# Tuning a minibinder against a TlpA family reductase

The starting design is an 88-residue minibinder with two helices, set against a bacterial TlpA family protein disulfide reductase.

Target sequence: MSLRSWTAALIVGFALSSPALAADKASDFTLRDLAGQEVRLAEQAGKVVVLSFWATWCGPCKEEMPHLSKMYNEKKAAGLVVLSISTDDARSASKVKPFIEKMGYTFPVLLDRESTVIGAYNPSKTLPFTVIVDRQGNIAHVASGYNPGDEVAIAQKVDALLAL

Starting binder: SIDELLIKVIKYLLKKEKKLEEVLKKMEKDYEKLKDEISKNPGNKEKNMSRLMEMEEDIREMRRRIKLIKIKTAIVIILTIIVYNMPD

A model of the two together, with the target as the first chain:
């Protein structure tokens, strides 16, 4: 390689480098969706991922979900994935699919029937619980609970991460 | 050619800067909207303060990232001119 080619390669490497270094990696998992297909978090790399832990009996969770649905539909083409993770156990898991169908939600819905995945992210397993994972697989935001208006901060963080 | 590649990299950085600036303006607009809504319907003071502080921190981080990409772009432009004038 010529000196010009060598120096150009260094310039490209510098231009594409990222200044962000320290971050907490999101714990990987594999869960089945409502159709029985496996969905793995690590396979979503390159996308901004919102992990939304909920259950059919959780009122505040159900208040948050329409906002997550709107955000997903508006931003999925830009690289947003919403993984809606039900923590309903075996006795209530059958209620998940009818609820999703009635509400018309189109984001992926996964079943964490033993609460193993939520336990890795939130040991108290309190709901709702929301995690935003950046394109590199690092945790960028964590939210416990939901009150009306909290979706603004989530959408702002998602927008910022999608722009990166 | 090498020169064409470096120009493409410069265009990429400028496009990314413009995208980040658009996001920042939206973040600032959403922040001011929330401040206005809180002044009209104050509600829980501690919770509202926490929401505003989180949004302010996100705005500061975005401003820092925009500053850094502007510096990086300037450096890349300077280095591209240097490479253009280098012997083969």

Every structure and binding outcome here comes from computation rather than experiment.

Both binder helices meet two regions of the target. Along the target's greasy N-terminal helix, binder Ile2, Leu6, Val9, Ile75, Val76 and Leu79 make nonpolar contacts, while binder Asp3 and Asp88 form salt bridges with target Arg4. Along the target's C-terminal helix, binder Leu20, Met27 and Met62 pack beside a salt bridge from binder Asp58 to target Lys157.

All mutations are in the binder, and each mutant is built from, and compared with, the best design so far.

## 1. Leu68Phe and Lys72Glu

Would this mutant be a stronger or a weaker candidate for binding the target?

Prediction: Far weaker, it seems.

Binder Lys72, in the second helix, packs against target Phe14 and Ala15 and hydrogen-bonds to their backbone and that of Ser17. Glutamate cannot donate such bonds, a plausible cause. However, Phe68 also adds bulk where leucine grazed target Pro19, and the mutant cannot be placed reliably. Neither mutation is kept.

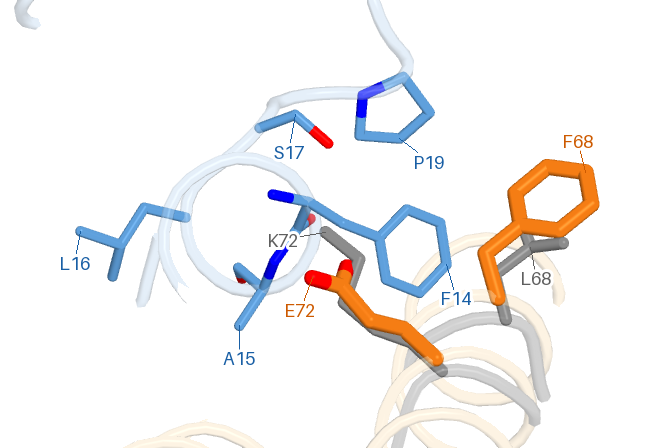
Lys72Glu and Leu68Phe are overlaid on the earlier pose near target Phe14, Ala15, Ser17 and Pro19, with old side chains gray, new ones orange and target residues blue. These views use one predicted model apiece and draw its polar contacts as dashes; only those that persist from model to model count as bonds in the text.

## 2. Val23Thr and Leu68Ala

Suppose both mutations were present. Would the design become a poorer binder?

Prediction: Yes, a poorer one.

Binder Val23 only brushes target Asp159, Ala160 and Ala163, and binder Leu68 is similarly peripheral. Making one polar and shrinking the other might loosen the binder's own helix packing, but the mutant's pose is too uncertain to tell. The starting design stays.

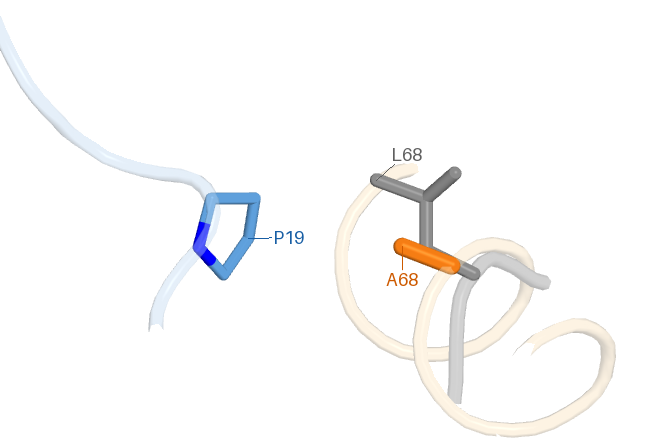
Leu68Ala is overlaid on the earlier pose beside target Pro19.

## 3. Lys47Gln and Arg65His

If we make these mutations, do we lose predicted affinity?

Prediction: No, we gain a great deal.

Gln47 largely gives up lysine's hydrogen bond to target Asn147, and His65 rests on target Leu164 as arginine did. New salt bridges appear elsewhere, joining binder Arg51 to target Asp150 and binder Glu61 to target Lys157. Removing two positive charges may let the second helix settle into these pairings. Both mutations carry forward.

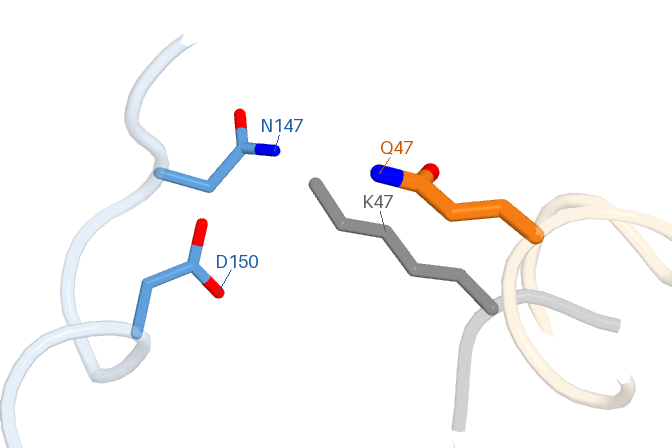
Lys47Gln is shown with target Asn147 and Asp150.

## 4. Leu20Met and Glu54Phe

Judge this mutant: does modelled binding drop?

Prediction: No, it climbs.

Glu54 now only skims His141, on a target strand, whereas Phe54 packs against it. An aromatic ring offers histidine a broad surface without the cost of burying a charge. Met20 keeps leucine's contact with target Ala163 but loses Leu164. Phenylalanine looks the likelier contributor, though it is not tested alone. Both are kept.

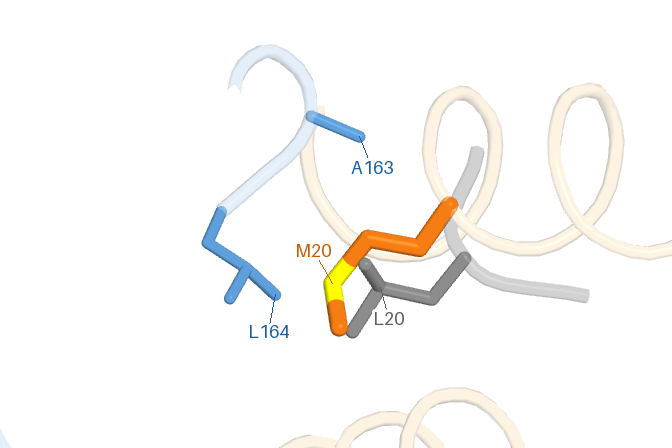
Leu20Met is shown with target Ala163 and Leu164.

## 5. Lys19Arg and Val83Thr

Is this mutant expected to be a stronger binder?

Prediction: No, it binds about as well.

Binder Lys19 hardly reaches target Ala163, and arginine finds no lasting partner. Thr83 loses valine's packing on target Thr7 but retains the hydrogen bond to target Arg4, which uses the binder's backbone and so needs no particular side chain. Neither mutation is adopted.

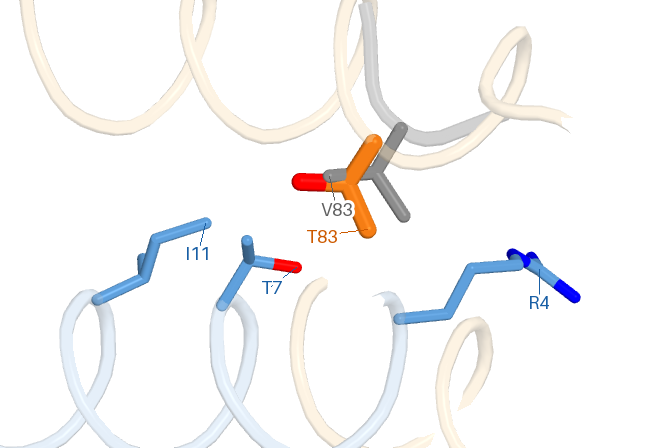
Val83Thr is shown with target Arg4, Thr7 and Ile11.

## 6. Ile75Gln and Tyr84Glu

Would these mutations make a stronger or a weaker candidate?

Prediction: Weaker, it seems.

Gln75 still lies against target Phe14, but a polar amide is probably a poorer partner for that ring than isoleucine. Glu84, like tyrosine, only grazes target Arg4 and forms no salt bridge. The contacts scarcely change, so this explanation rests on chemistry alone. Both are discarded.

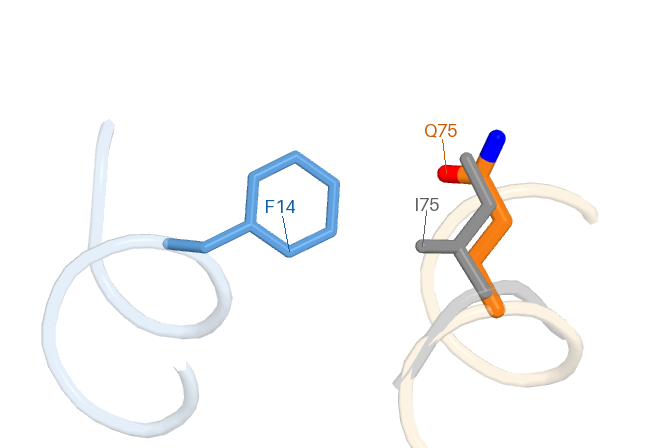
Ile75Gln is shown with target Phe14.

## 7. Met27Asn and Val83Thr

Suppose this pair were present. Would predicted binding suffer?

Prediction: Yes, it would.

Binder Met27 reaches from the first helix across target Gln156 and Ala160. The shorter asparagine stays on Gln156 and hydrogen-bonds to its backbone, but leaves Ala160. Binder Phe54 gains packing on target Ala153 and Lys157. Thr83 behaves as in mutant 5, where it was tolerated, so losing methionine's nonpolar reach is the likelier cause. The pair is dropped.

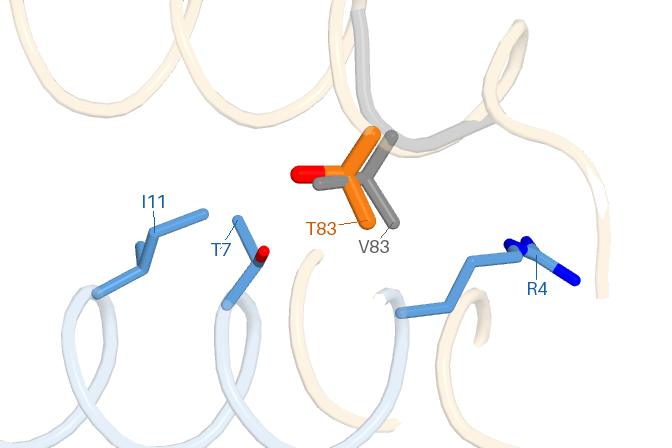
Val83Thr appears beside target Arg4, Thr7 and Ile11.

## 8. Tyr12Leu and Pro87Glu

If we make these changes, does computed affinity fall?

Prediction: No, it is roughly maintained.

Leu12 makes only slight contact with target Leu16, where tyrosine packed. In the binder's tail, Glu87 remains as marginal to target Arg4 as proline was. Both positions appear tolerant, and the best design so far is unchanged.

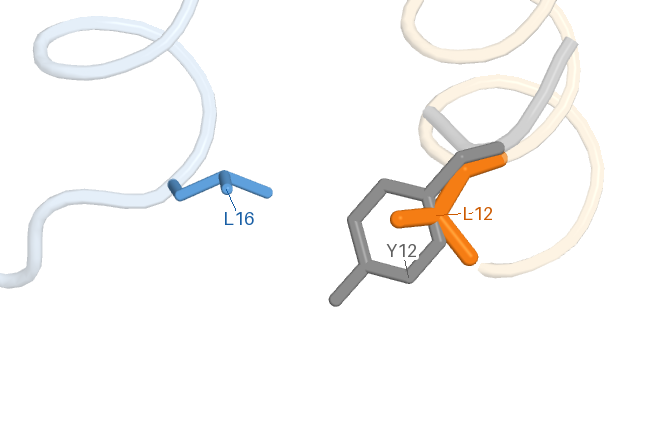
Tyr12Leu is shown with target Leu16.

## 9. Ile2Leu and Leu5Asp

Judge this pair: is binding expected to drop?

Prediction: Yes, it drops.

Binder Leu5 packs on target Val12, a contact that aspartate abandons, plausibly because a carboxylate suits that greasy surface poorly. Position 2 shifts from target Arg4 and Ser5 to Ala8. Binder Met86 also leaves target Arg4, and new packing by binder Val9 and Val83 apparently fails to compensate. Neither mutation is retained.

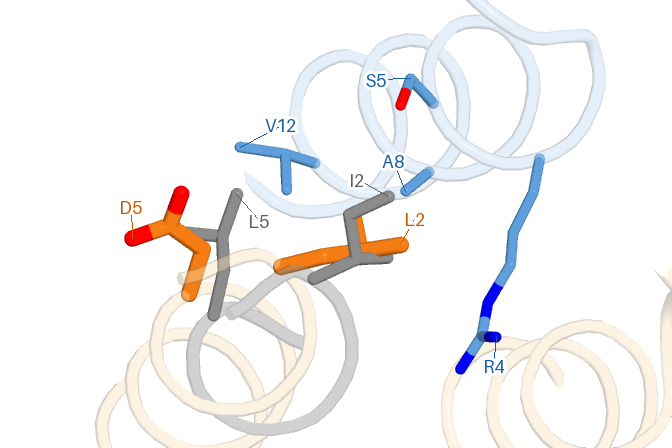
Ile2Leu and Leu5Asp are shown with target Arg4, Ser5, Ala8 and Val12.

## 10. Arg51His and Asp58Ala

Does this mutant bind more strongly in the model?

Prediction: No, it is a weaker binder.

Binder Arg51 forms a salt bridge with target Asp150 and a hydrogen bond to the backbone of target Pro148. Histidine packs on target Gly149 and Asp150 and hydrogen-bonds to the latter, but loses both original links. Ala58 gives up aspartate's hydrogen bond to target Gln156 and its packing and salt bridge with Lys157. Either change could be responsible, and both are set aside.

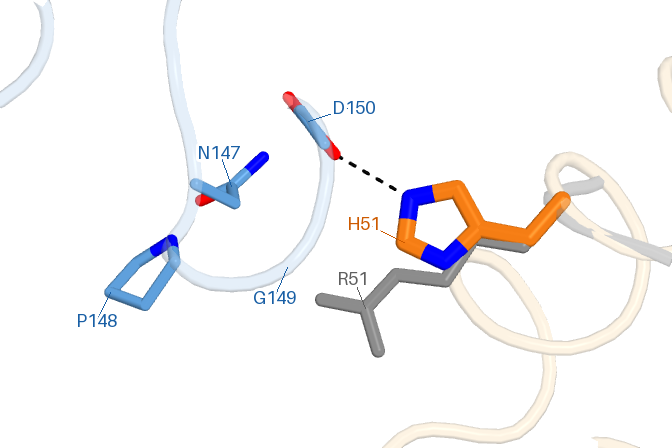
Arg51His is shown with target Pro148, Gly149 and Asp150.

## 11. Asp58Thr and Tyr84Met

Would this mutant be a stronger or a weaker candidate?

Prediction: Stronger, it seems.

Thr58 also surrenders aspartate's polar bonds, but unlike alanine it packs on target Gln156 and Lys157. Binder Phe54 gains contacts with target Ala153 and Ile154, and the backbone hydrogen bond involving target Gln156 passes from binder Met55 to Met27. Close fit may matter more than charge at position 58. Met84, like tyrosine, just brushes target Arg4, and its share is unknown. Both carry forward.

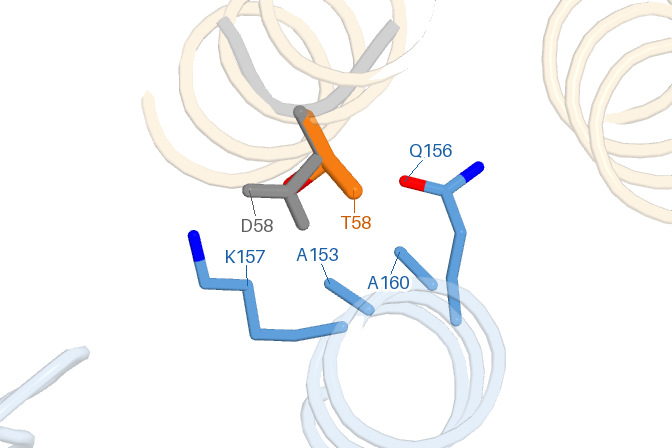
Asp58Thr is shown with target Ala153, Gln156, Lys157 and Ala160.

## 12. Thr58Asp and His65Tyr

Suppose we introduce these two. Would the design become a poorer binder?

Prediction: Yes, a far poorer one.

Asp58 restores the polar bonds to target Gln156 and Lys157, and Tyr65 reaches beyond target Leu164 to Pro19 and Leu21. Yet binder Phe54 loses target Ile154 and Lys157, and binder Met27 loses its backbone hydrogen bond. The drop exceeds the previous gain, suggesting that the larger tyrosine also disturbs the fit. Thr58 and His65 stay.

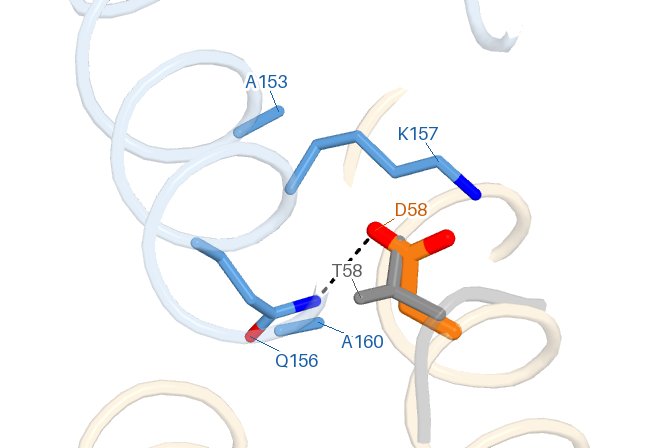
Thr58Asp is shown with target Ala153, Gln156, Lys157 and Ala160.

## 13. Asp30Glu and Val83Thr

If we make this pair, do we lose predicted affinity?

Prediction: No, it stays about the same.

Binder Asp30 has no consistent target partner, and the longer glutamate only just reaches target Val152 and Gln156. Thr83 again keeps its backbone bond and releases target Thr7, which binder Met86 now covers, perhaps offsetting the loss. Neither change is taken up.

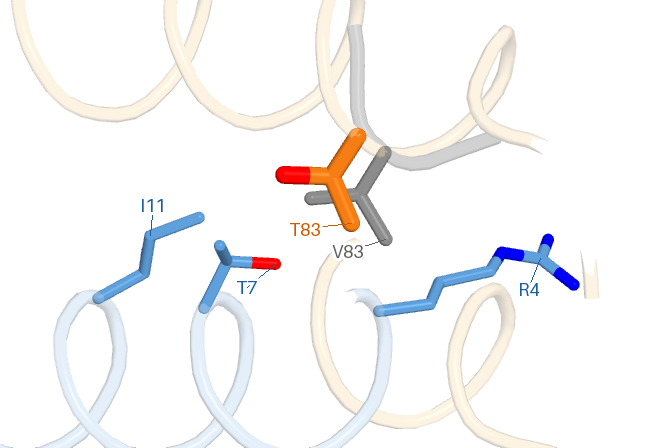
Val83Thr is drawn with target Arg4, Thr7 and Ile11.

## 14. Leu34Ala and Thr80Ser

Judge this mutant: does computed binding drop?

Prediction: No, it climbs.

Binder position 34 makes no sustained target contact with either side chain, and Ser80 skims target Ile11 as threonine did. Elsewhere, binder Val83 gains packing on target Ile11 and binder Arg51 on target Asp150, while binder Met62 leaves target Leu164. Smaller side chains might let the helices resettle, but the direct contacts do not explain the gain. Both mutations are kept.

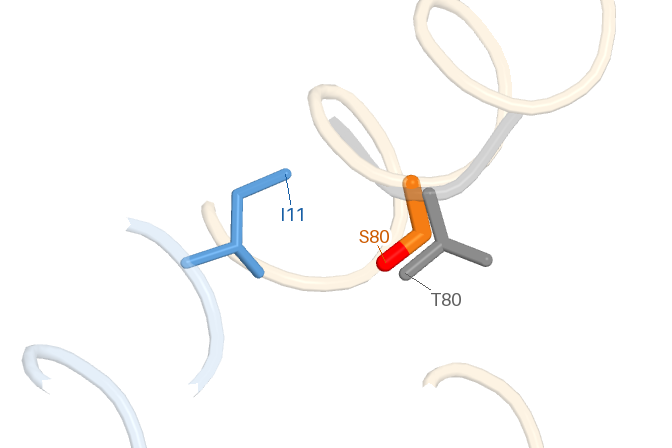
Thr80Ser is shown with target Ile11.

## 15. Leu6Glu and Val76Ala

Is this mutant predicted to be a stronger binder?

Prediction: No, it binds about as well.

Glu6 keeps leucine's contact with target Ala8 but loses Ile11. Ala76 only grazes target Ile11 and Phe14, where valine packed on Phe14 and Ala15. Binder Ile2 gains target Ala8, though it and binder Met86 leave target Arg4. The contacts do not show why these losses cost so little. The best design so far stands.

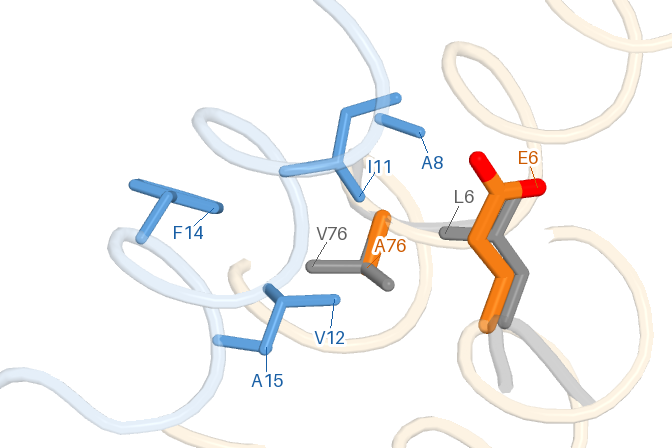
Leu6Glu and Val76Ala are shown with target Ala8, Ile11, Phe14 and Ala15.

## 16. Ile59Leu and Leu79Met

Would these mutations make a stronger or a weaker candidate?

Prediction: Neither; the mutant seems equivalent.

Met79 covers target Ile11 as leucine did, and Leu59 remains at the fringe of target Gln156. Both swaps preserve nonpolar character. Target Asp159 gains a salt bridge with binder Lys26 but also comes near the like charge of binder Asp30, effects that may cancel. Neither mutation is adopted.

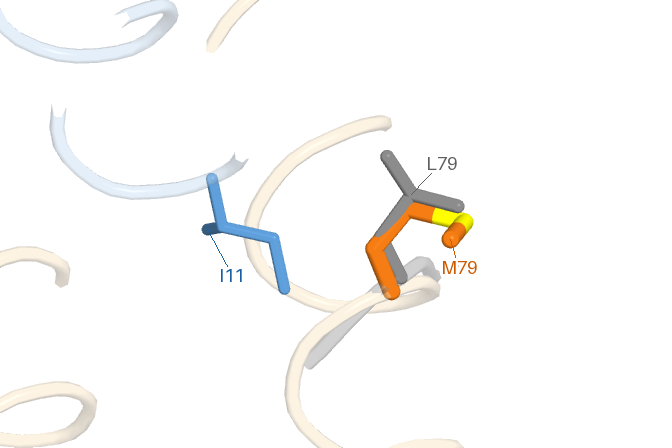
Leu79Met is shown with target Ile11.

## The best design

Mutant 14 is the best overall, predicted to bind far better than the start and with a confidently modelled interface. It carries Leu20Met, Leu34Ala, Lys47Gln, Glu54Phe, Asp58Thr, Arg65His, Thr80Ser and Tyr84Met.

Final binder: SIDELLIKVIKYLLKKEKKMEEVLKKMEKDYEKAKDEISKNPGNKEQNMSRLMFMEETIREMRRHIKLIKIKTAIVIILSIIVMNMPD

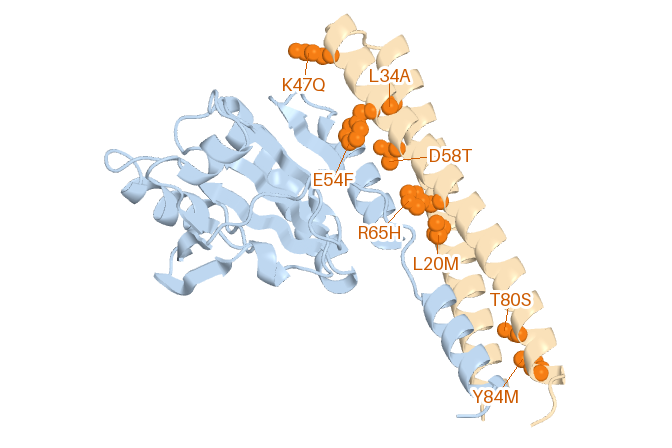
The whole final complex shows the target in pale blue, the binder in pale orange and the side chains that differ from the start as orange spheres.

## What this target wants

Because the mutations come in pairs, preferences for single residues are inferences.

Along the target's N-terminal helix, the predictions favor nonpolar side chains at binder positions 5, 75 and 79, facing target Val12, Phe14 and Ile11. They also favor keeping binder Lys72 to donate hydrogen bonds to the target backbone. Binder Asp3 and Asp88 pair with target Arg4 in the best design, but neither is tested.

Around the target's C-terminal helix, they favor close packing from binder Met27 and Thr58, plus an aromatic Phe54 against target His141, Ala153, Ile154 and Lys157. Salt bridges flank this patch, from binder Arg51 to target Asp150 and from binder Glu61 to target Lys157. Binder Gln47 and His65 together accompany the largest predicted gain.

The predictions argue against acids at binder positions 5 and 72, polar replacements at 27 and 75, alanine or aspartate in place of Thr58, tyrosine at 65, and replacing Leu68. An added hydrogen bond or salt bridge is not reliably favored when it comes at the expense of packing.